Minibinder design against a phage XkdN-like protein

Target, a bacterial phage XkdN-like protein (possibly one domain of it): MGMLDKKALLTKEVLDKVKVDLGKGDYVYVRQMTGRERDKFEQTLIRENKNAEGGFEKALDDFRAKLAVCTVCDESGNLILTPADASTLSQSMSAARLEKIVTQAQELNKISEEDKEKIVKNSSGDQVASSPSDSVES

Starting binder, 84 residues: SYEEVIERLRGLAERTAEAKTLDEVKSIFNDVLELAAETSGEEKSDERFRVDYADPSPEGQARGLAVRRFVAIMAKAYNIAKAQ

A model of the two together, with the target as the first chain:
């Protein structure tokens, strides 16, 4: 096992956390973000991509890497990467490993659920988002 | 006006939900970036994206919605790319 996985277990019942198998005996944990962490992630993502140098593909790479650095943690739930690591991570980690991390991070933080559940069921966002003033006015 | 930006962002949410290809999402991505630029003026500092999600003004609502739509669009793009 690598250093990504050896921290003592400190499970916090407040934030959901899952173990993600990266293959070859390697693994990390991925957790929910706090509300403050989620807000910062969202605002940083668009801020760094608003001028669109590198275009859509760069923004997608940033989405994956930023989400990973905000959620990858040790057994205790302590983040083990920093925002400065995002560029390196997107360049050095295999696409398959990053995909496993990002998939879990989206599920735990309900980012992907917003896309899939709302297309079919529409309980809180996209169908009502044809009237976003209802959801944002308060 | 920010009210017009909010309404245009509302329309983009419907397009995002219906998108099936990365080309469609890329088109939406470009449109959201254009609208996001309208909410922040021409500043490039952290301040232009410091959003108070409780701000009820049209400006605050437009900025918050633009940020949330951008994230939803990137998540949609990721899900389509993963499935292909």

The site is mostly helical. The binder's third helix lies across target Glu42, Leu45, Ile46 and Phe63 and reaches Glu99 to Gln106. Its second helix meets target Phe56, and the intervening loop runs past target Gln43 to Lys50. All structures and binding effects here are computed, not measured. Edits are always to the binder, and each step starts from the running best, initially the starting design.

1. Ser40→Glu with Lys76→Tyr is expected to weaken the complex greatly. Neither original residue touches the target steadily, yet the variant has no reliable placement. The contacts do not explain why.

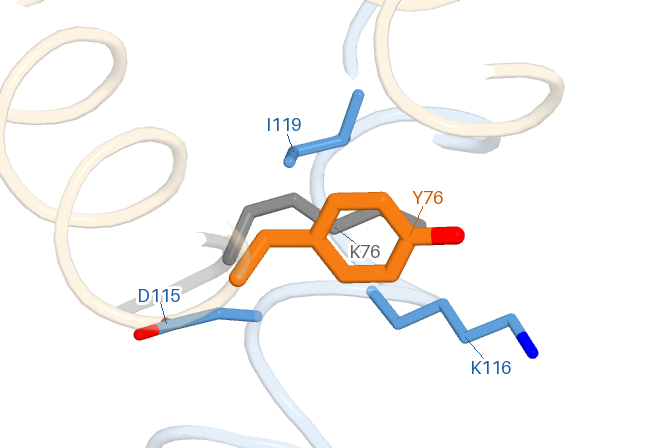
Lys76→Tyr with target Asp115, Lys116 and Ile119; in close-ups the old side chain is gray, the new one orange and target residues blue. In every panel, a dashed line is a polar contact in that particular model; only those that persist from model to model count as bonds in the text.

2. Binding under Lys26→Phe, Phe29→Ile, Phe49→Trp and Asn79→Leu is predicted to be badly impaired, with no dependable binding mode. Binder Lys26 and Phe29 normally rest on target Phe56, and Phe49 on target Ile46, Arg47 and Lys50. Reshaping both patches at once may spoil the fit.

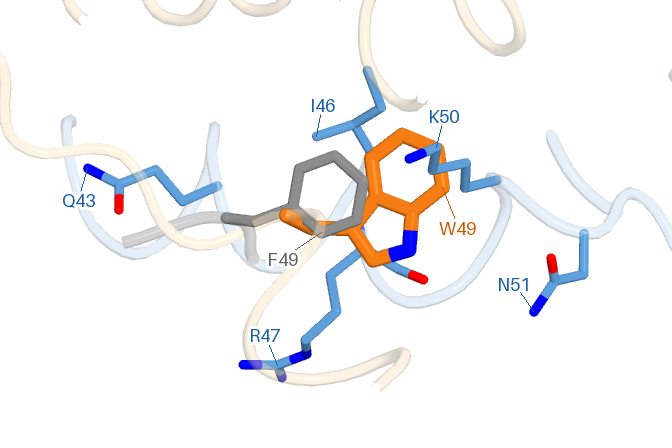
Phe49→Trp overlaid on the earlier pose, with target Ile46, Arg47 and Lys50.

3. The Ala17→Tyr, Leu33→His, Gln61→Asn and Phe70→Ile variant is modelled to engage the target far less strongly than the running best. In helix 3, Ile70 keeps target Ile46 but loses Leu45 and Asn49, plausibly lacking the ring's reach. The binder shifts, with position 33 moving from target Lys50 to Ala52 and binder Leu22 leaving target Phe56.

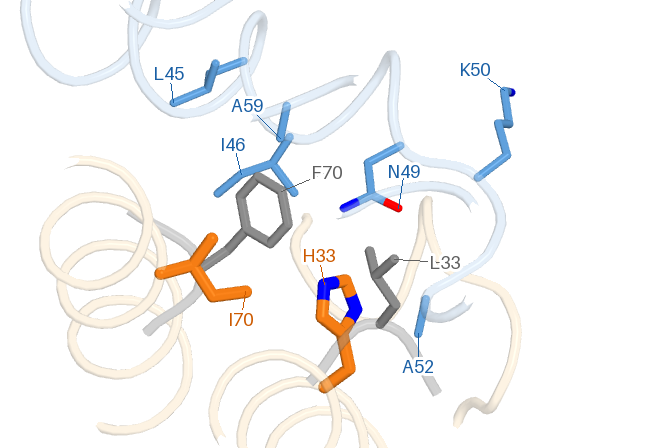
Phe70→Ile and Leu33→His with target Leu45, Ile46, Asn49, Lys50 and Ala52.

4. Arg10→Lys, Lys26→Leu, Ala66→Val and Tyr78→Trp are expected to weaken the complex severely, leaving its geometry uncertain. Binder Tyr78 ordinarily sits among target Phe63, Arg64, Val102 and Gln106. Tryptophan may be too bulky there, though the other edits could be responsible.

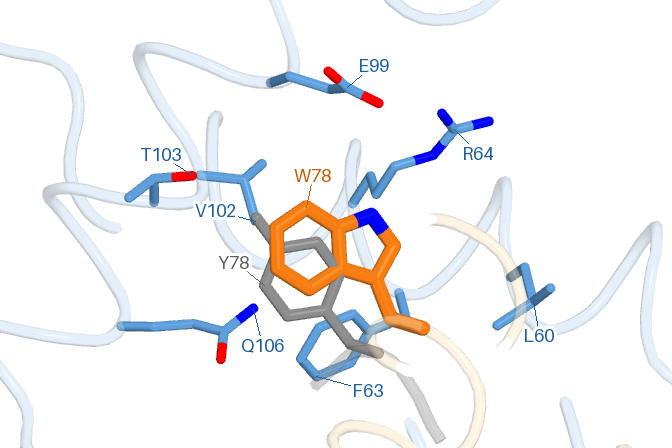
Tyr78→Trp with target Phe63, Arg64, Val102 and Gln106.

5. Binding under Glu14→Arg and Tyr78→Phe is predicted to improve. Position 14, in helix 1, has no steady target contact before or after. Phe78 gives up the hydroxyl's hydrogen bonds to target Thr103 and the Glu99 backbone, but keeps the ring's packing and extends it to Glu99 as the pose shifts. This suggests the pocket values the ring more than the hydroxyl, although Arg14 may contribute. Both edits are carried forward.

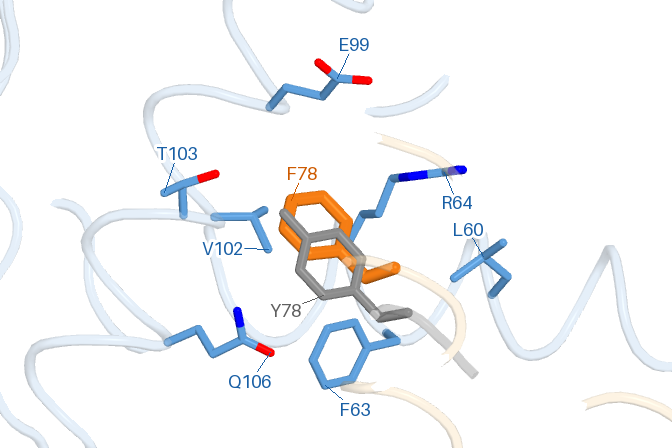
Tyr78→Phe with target Phe63, Arg64, Glu99, Val102, Thr103 and Gln106.

6. The Leu22→Tyr, Arg48→Met, Lys76→Glu and Lys82→Arg variant is predicted to bind much less strongly than the running best. Met48 loses the loop's hydrogen bond to target Asn51, and Arg82 stops packing against target Glu99. Tyr22 gains a hydrogen bond to target Glu57 and Glu76 a salt bridge to target Lys116, but these apparently do not compensate.

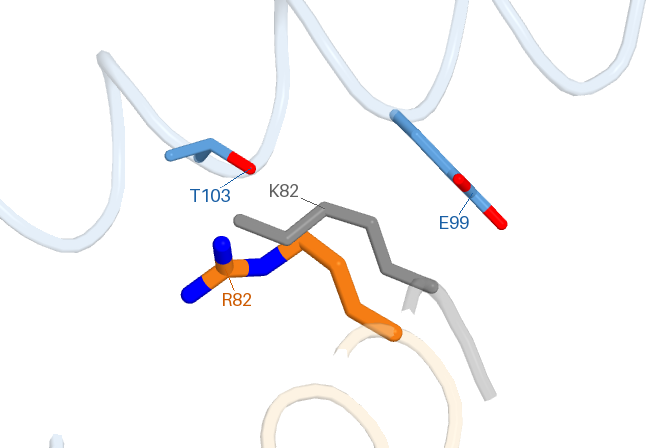
Lys82→Arg with target Glu99 and Thr103.

7. Leu9→Ile, Phe49→Tyr, Arg50→Gln and Phe70→Leu are expected to weaken the complex sharply. Tyr49 loses target Arg47, and Leu70 keeps target Ile46 but not Leu45. The pose moves, parting binder Ala75 from target Phe63. Thinner hydrophobic packing is a likely cause.

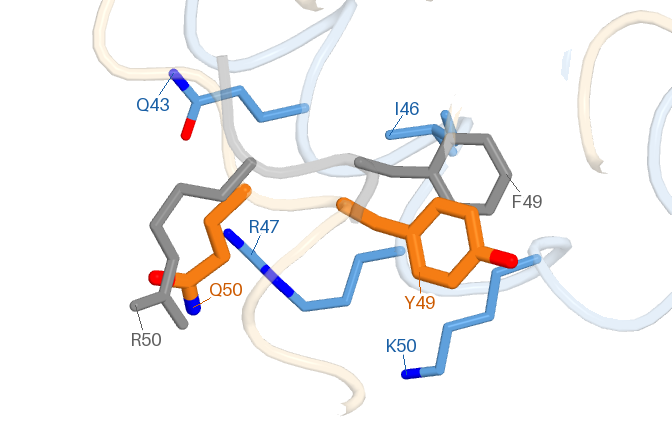
Phe49→Tyr and Arg50→Gln with target Gln43, Ile46, Arg47 and Lys50.

8. Binding under Glu4→Asp, Val25→Ala, Arg68→Lys and Ala75→Ser is predicted to improve. Asp4 makes no steady contact, Ala25 still meets target Phe56, and Lys68 preserves the salt bridge to target Glu42. Ser75 stays against target Phe63 and hydrogen-bonds to target Gln106, while binder Asn79 loses its bond to that residue. A small polar side chain may suit this pocket edge, but no edit is isolated. All four are carried forward.

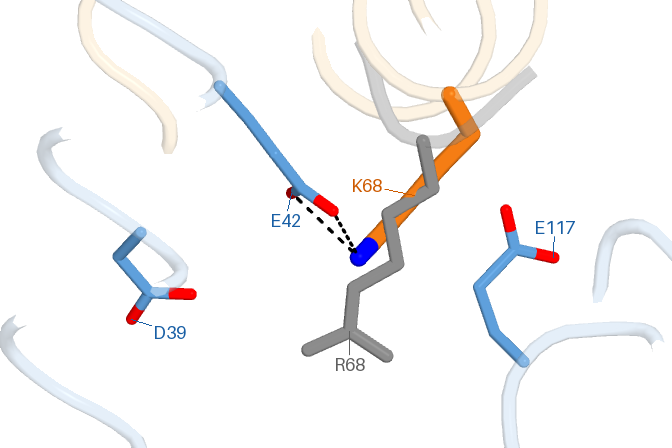
Arg68→Lys with target Asp39, Glu42 and Glu117.

9. The Phe29→Asn, Leu65→Val, Phe70→Gly and Ala72→Tyr variant is modelled to engage the target far less strongly, without a trustworthy pose. It removes the binder rings covering target Phe56 and Ala59 (position 29) and Leu45 and Ile46 (position 70). Glycine may also destabilize helix 3.

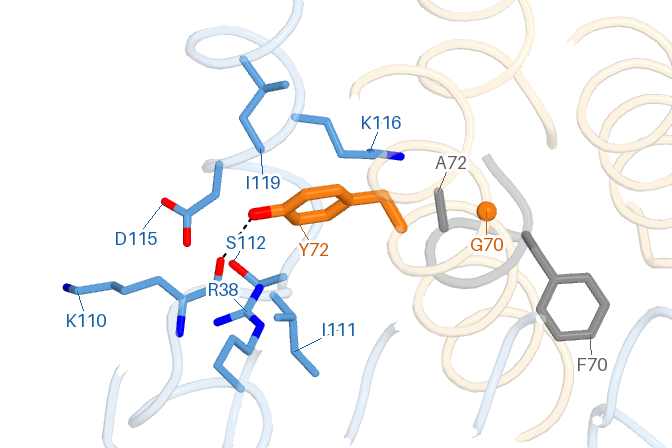
Ala72→Tyr and Phe70→Gly, with target residues including Ile111, Ser112 and Lys116.

10. Leu33→Thr, Arg50→Met, Ala72→Met and Met74→Phe are expected to weaken the complex greatly. Thr33 loses target Ala52. Phe74 gains target Leu45 and Asn49 but drops Leu60, while binder Phe70 loses target Leu45 and binder Ser75 and Phe78 lose target Phe63. A rigid ring may crowd neighbors that flexible methionine accommodates.

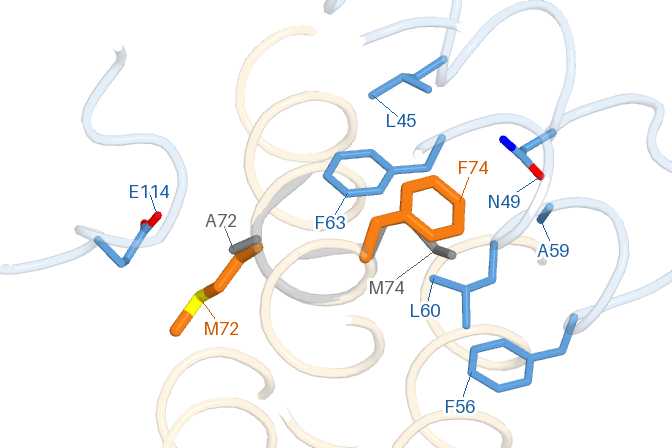
Met74→Phe and Ala72→Met, with target residues including Leu45, Leu60 and Phe63.

11. Binding under Leu22→Tyr, Leu33→Ala, Arg69→Gly and Lys82→Arg is predicted to be heavily impaired. Ala33 loses target Ala52, and the pose shifts. Arg82 forms a salt bridge with target Glu99 but also approaches the like-charged target Arg64. That repulsion, or glycine loosening helix 3, could contribute.

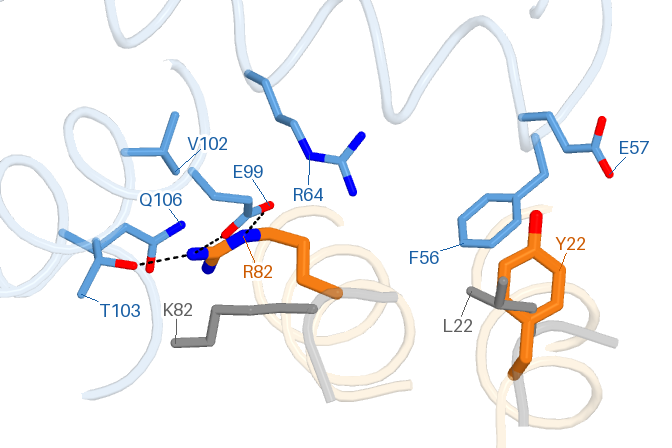
Lys82→Arg and Leu22→Tyr with target Phe56, Arg64, Glu99 and Thr103.

12. The Tyr2→Lys, Ala54→Ser, Val67→Ala and Ala83→Ser variant is modelled to bind about as strongly as the running best. Only position 67 has steady contacts, and alanine merely grazes target Glu42 and Ile46 where valine packs. Binder Val71 gains target Phe41 and binder Asn79 bonds to target Gln106 again, perhaps offsetting the loss. The edits are not kept.

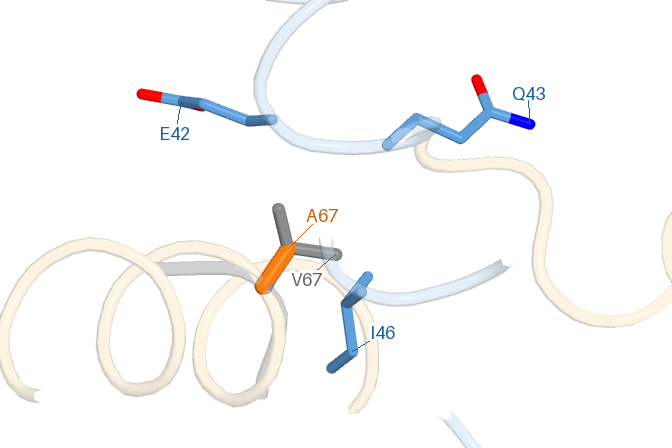
Val67→Ala with target Glu42, Gln43 and Ile46.

13. Arg10→Phe, Arg50→Lys, Phe70→Ile and Lys76→Asn are expected to weaken the complex substantially. Ile70 again misses target Leu45, and binder Met74 loses target Leu60. The other edited positions touch the target lightly at most, making position 70 the leading suspect.

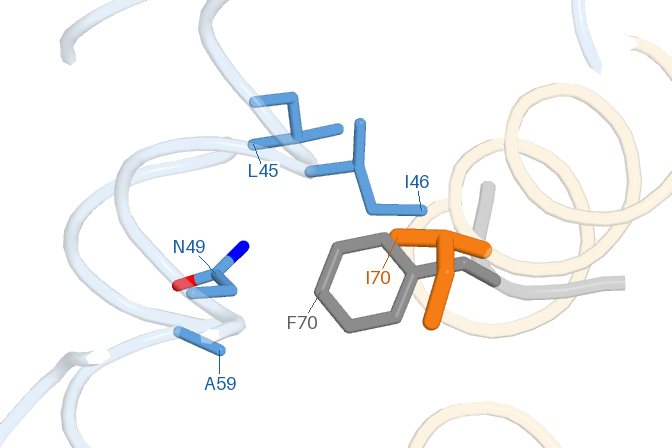
Phe70→Ile with target Leu45, Ile46, Asn49 and Ala59.

14. Binding under Ala66→Phe and Ala81→Asp is predicted to be severely impaired, and the binder cannot be placed with confidence. These helix 3 alanines only brush target Ile46 and Leu60, respectively. There may be no room for a ring at the first, or no tolerance for charge at the second.

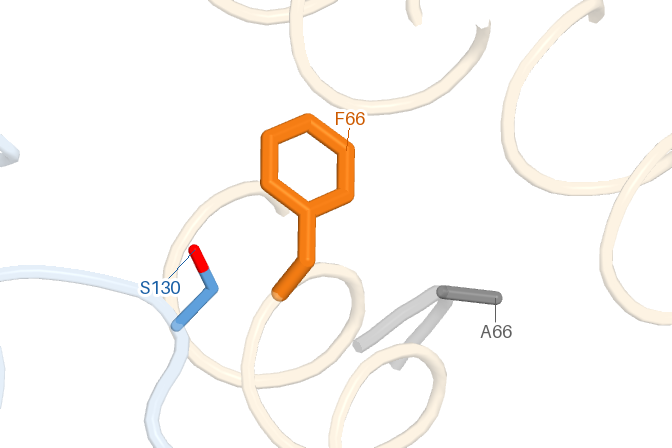
Ala66→Phe overlaid on the earlier pose, with target Ser130.

15. The Thr16→Ser, Leu33→Val, Leu65→Val and Met74→Asp variant is predicted to engage the target far less strongly, with no settled arrangement. Binder Met74 normally lies against target Ala59, Leu60 and Phe63, where burying a carboxylate would probably be costly.

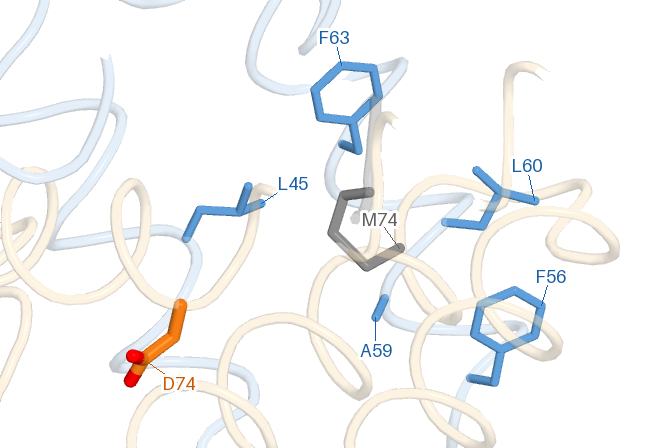
Met74→Asp overlaid on the earlier pose, with target Ala59, Leu60 and Phe63.

16. Leu22→Ile, Phe29→His, Ser75→His and Phe78→Leu are expected to weaken the complex drastically, and no credible pose emerges. Positions 22 and 29 normally cover target Phe56, and 75 and 78 cover target Phe63. Disturbing both aromatic patches may be too much.

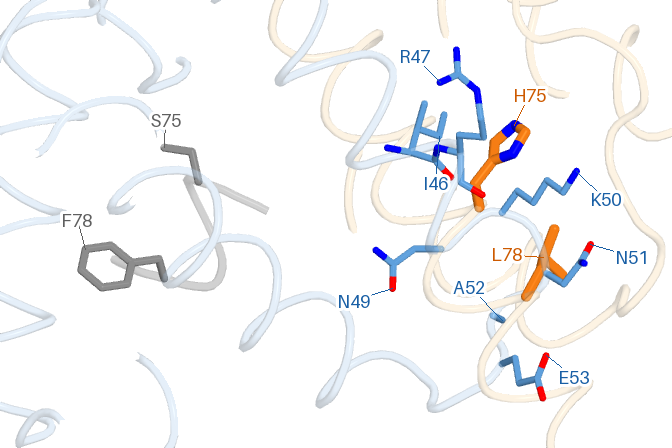
Phe78→Leu and Ser75→His overlaid on the earlier pose, with target residues including Ile46, Asn49 and Lys50.

17. Binding under Gly11→Lys and Ala81→Asp is predicted to be greatly impaired, with the placement unresolved. Binder Gly11 has no steady target contact, and Asp81 recurs from step 14. Suspicion therefore falls on a charge beside hydrophobic target Leu60, though it is never tried alone.

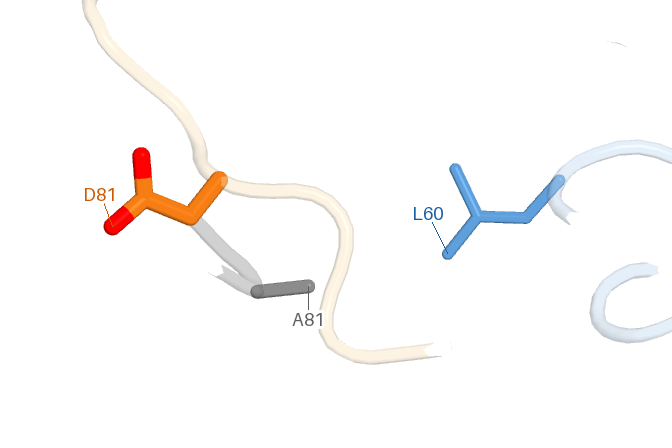
Ala81→Asp overlaid on the earlier pose, with target Leu60.

18. The Arg10→Ala, Ala25→Asn, Phe49→Tyr and Val67→Ala variant is modelled to bind far less strongly and lacks a convincing pose. Since Ala67 is tolerated in step 12, likelier causes are polar Asn25 against target Phe56 or the added hydroxyl at position 49, near target Ile46.

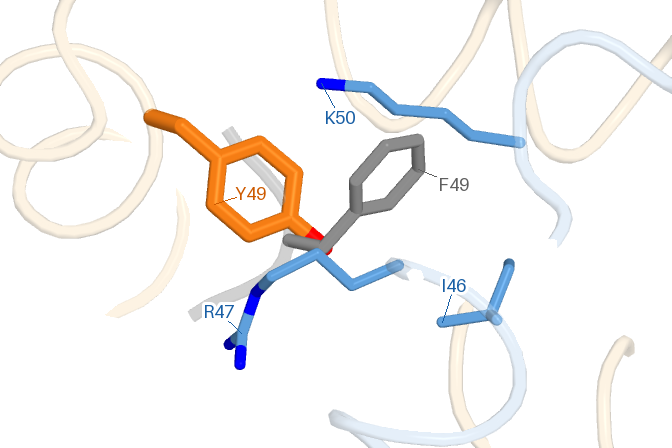
Phe49→Tyr overlaid on the earlier pose, with target Ile46, Arg47 and Lys50.

The best design overall comes from step 8 and carries Glu4→Asp, Glu14→Arg, Val25→Ala, Arg68→Lys, Ala75→Ser and Tyr78→Phe. It is predicted to bind far better than the starting design, with a confidently modelled interface.

Final binder: SYEDVIERLRGLARRTAEAKTLDEAKSIFNDVLELAAETSGEEKSDERFRVDYADPSPEGQARGLAVKRFVAIMSKAFNIAKAQ

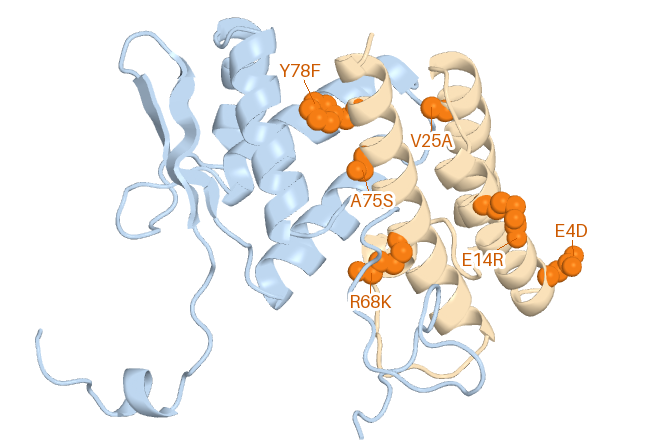
The final complex, with the target pale blue, the binder pale orange and side chains that differ from the start as orange spheres.

The predictions favor close hydrophobic packing, though grouped edits make each single preference an inference. Binder Leu22, Ala25, Lys26 and Phe29 surround target Phe56, and binder Phe49 and Phe70 cover target Ile46, with Phe70 also reaching Leu45. Flexible Met74 lies against target Ala59, Leu60 and Phe63, and a plain phenyl ring at 78 fills the pocket between target Phe63 and Val102. The favored polar contacts are binder Lys68 to target Glu42, small Ser75 to target Gln106, Lys82 to target Thr103 and the Val51 backbone to target Gln43.

The predictions argue against replacing the phenylalanines at binder positions 29, 49 and 70, adding bulk at 66, 74 or 78, placing aspartate at 74 or 81, putting glycine in helix 3, and trading packing for extra salt bridges.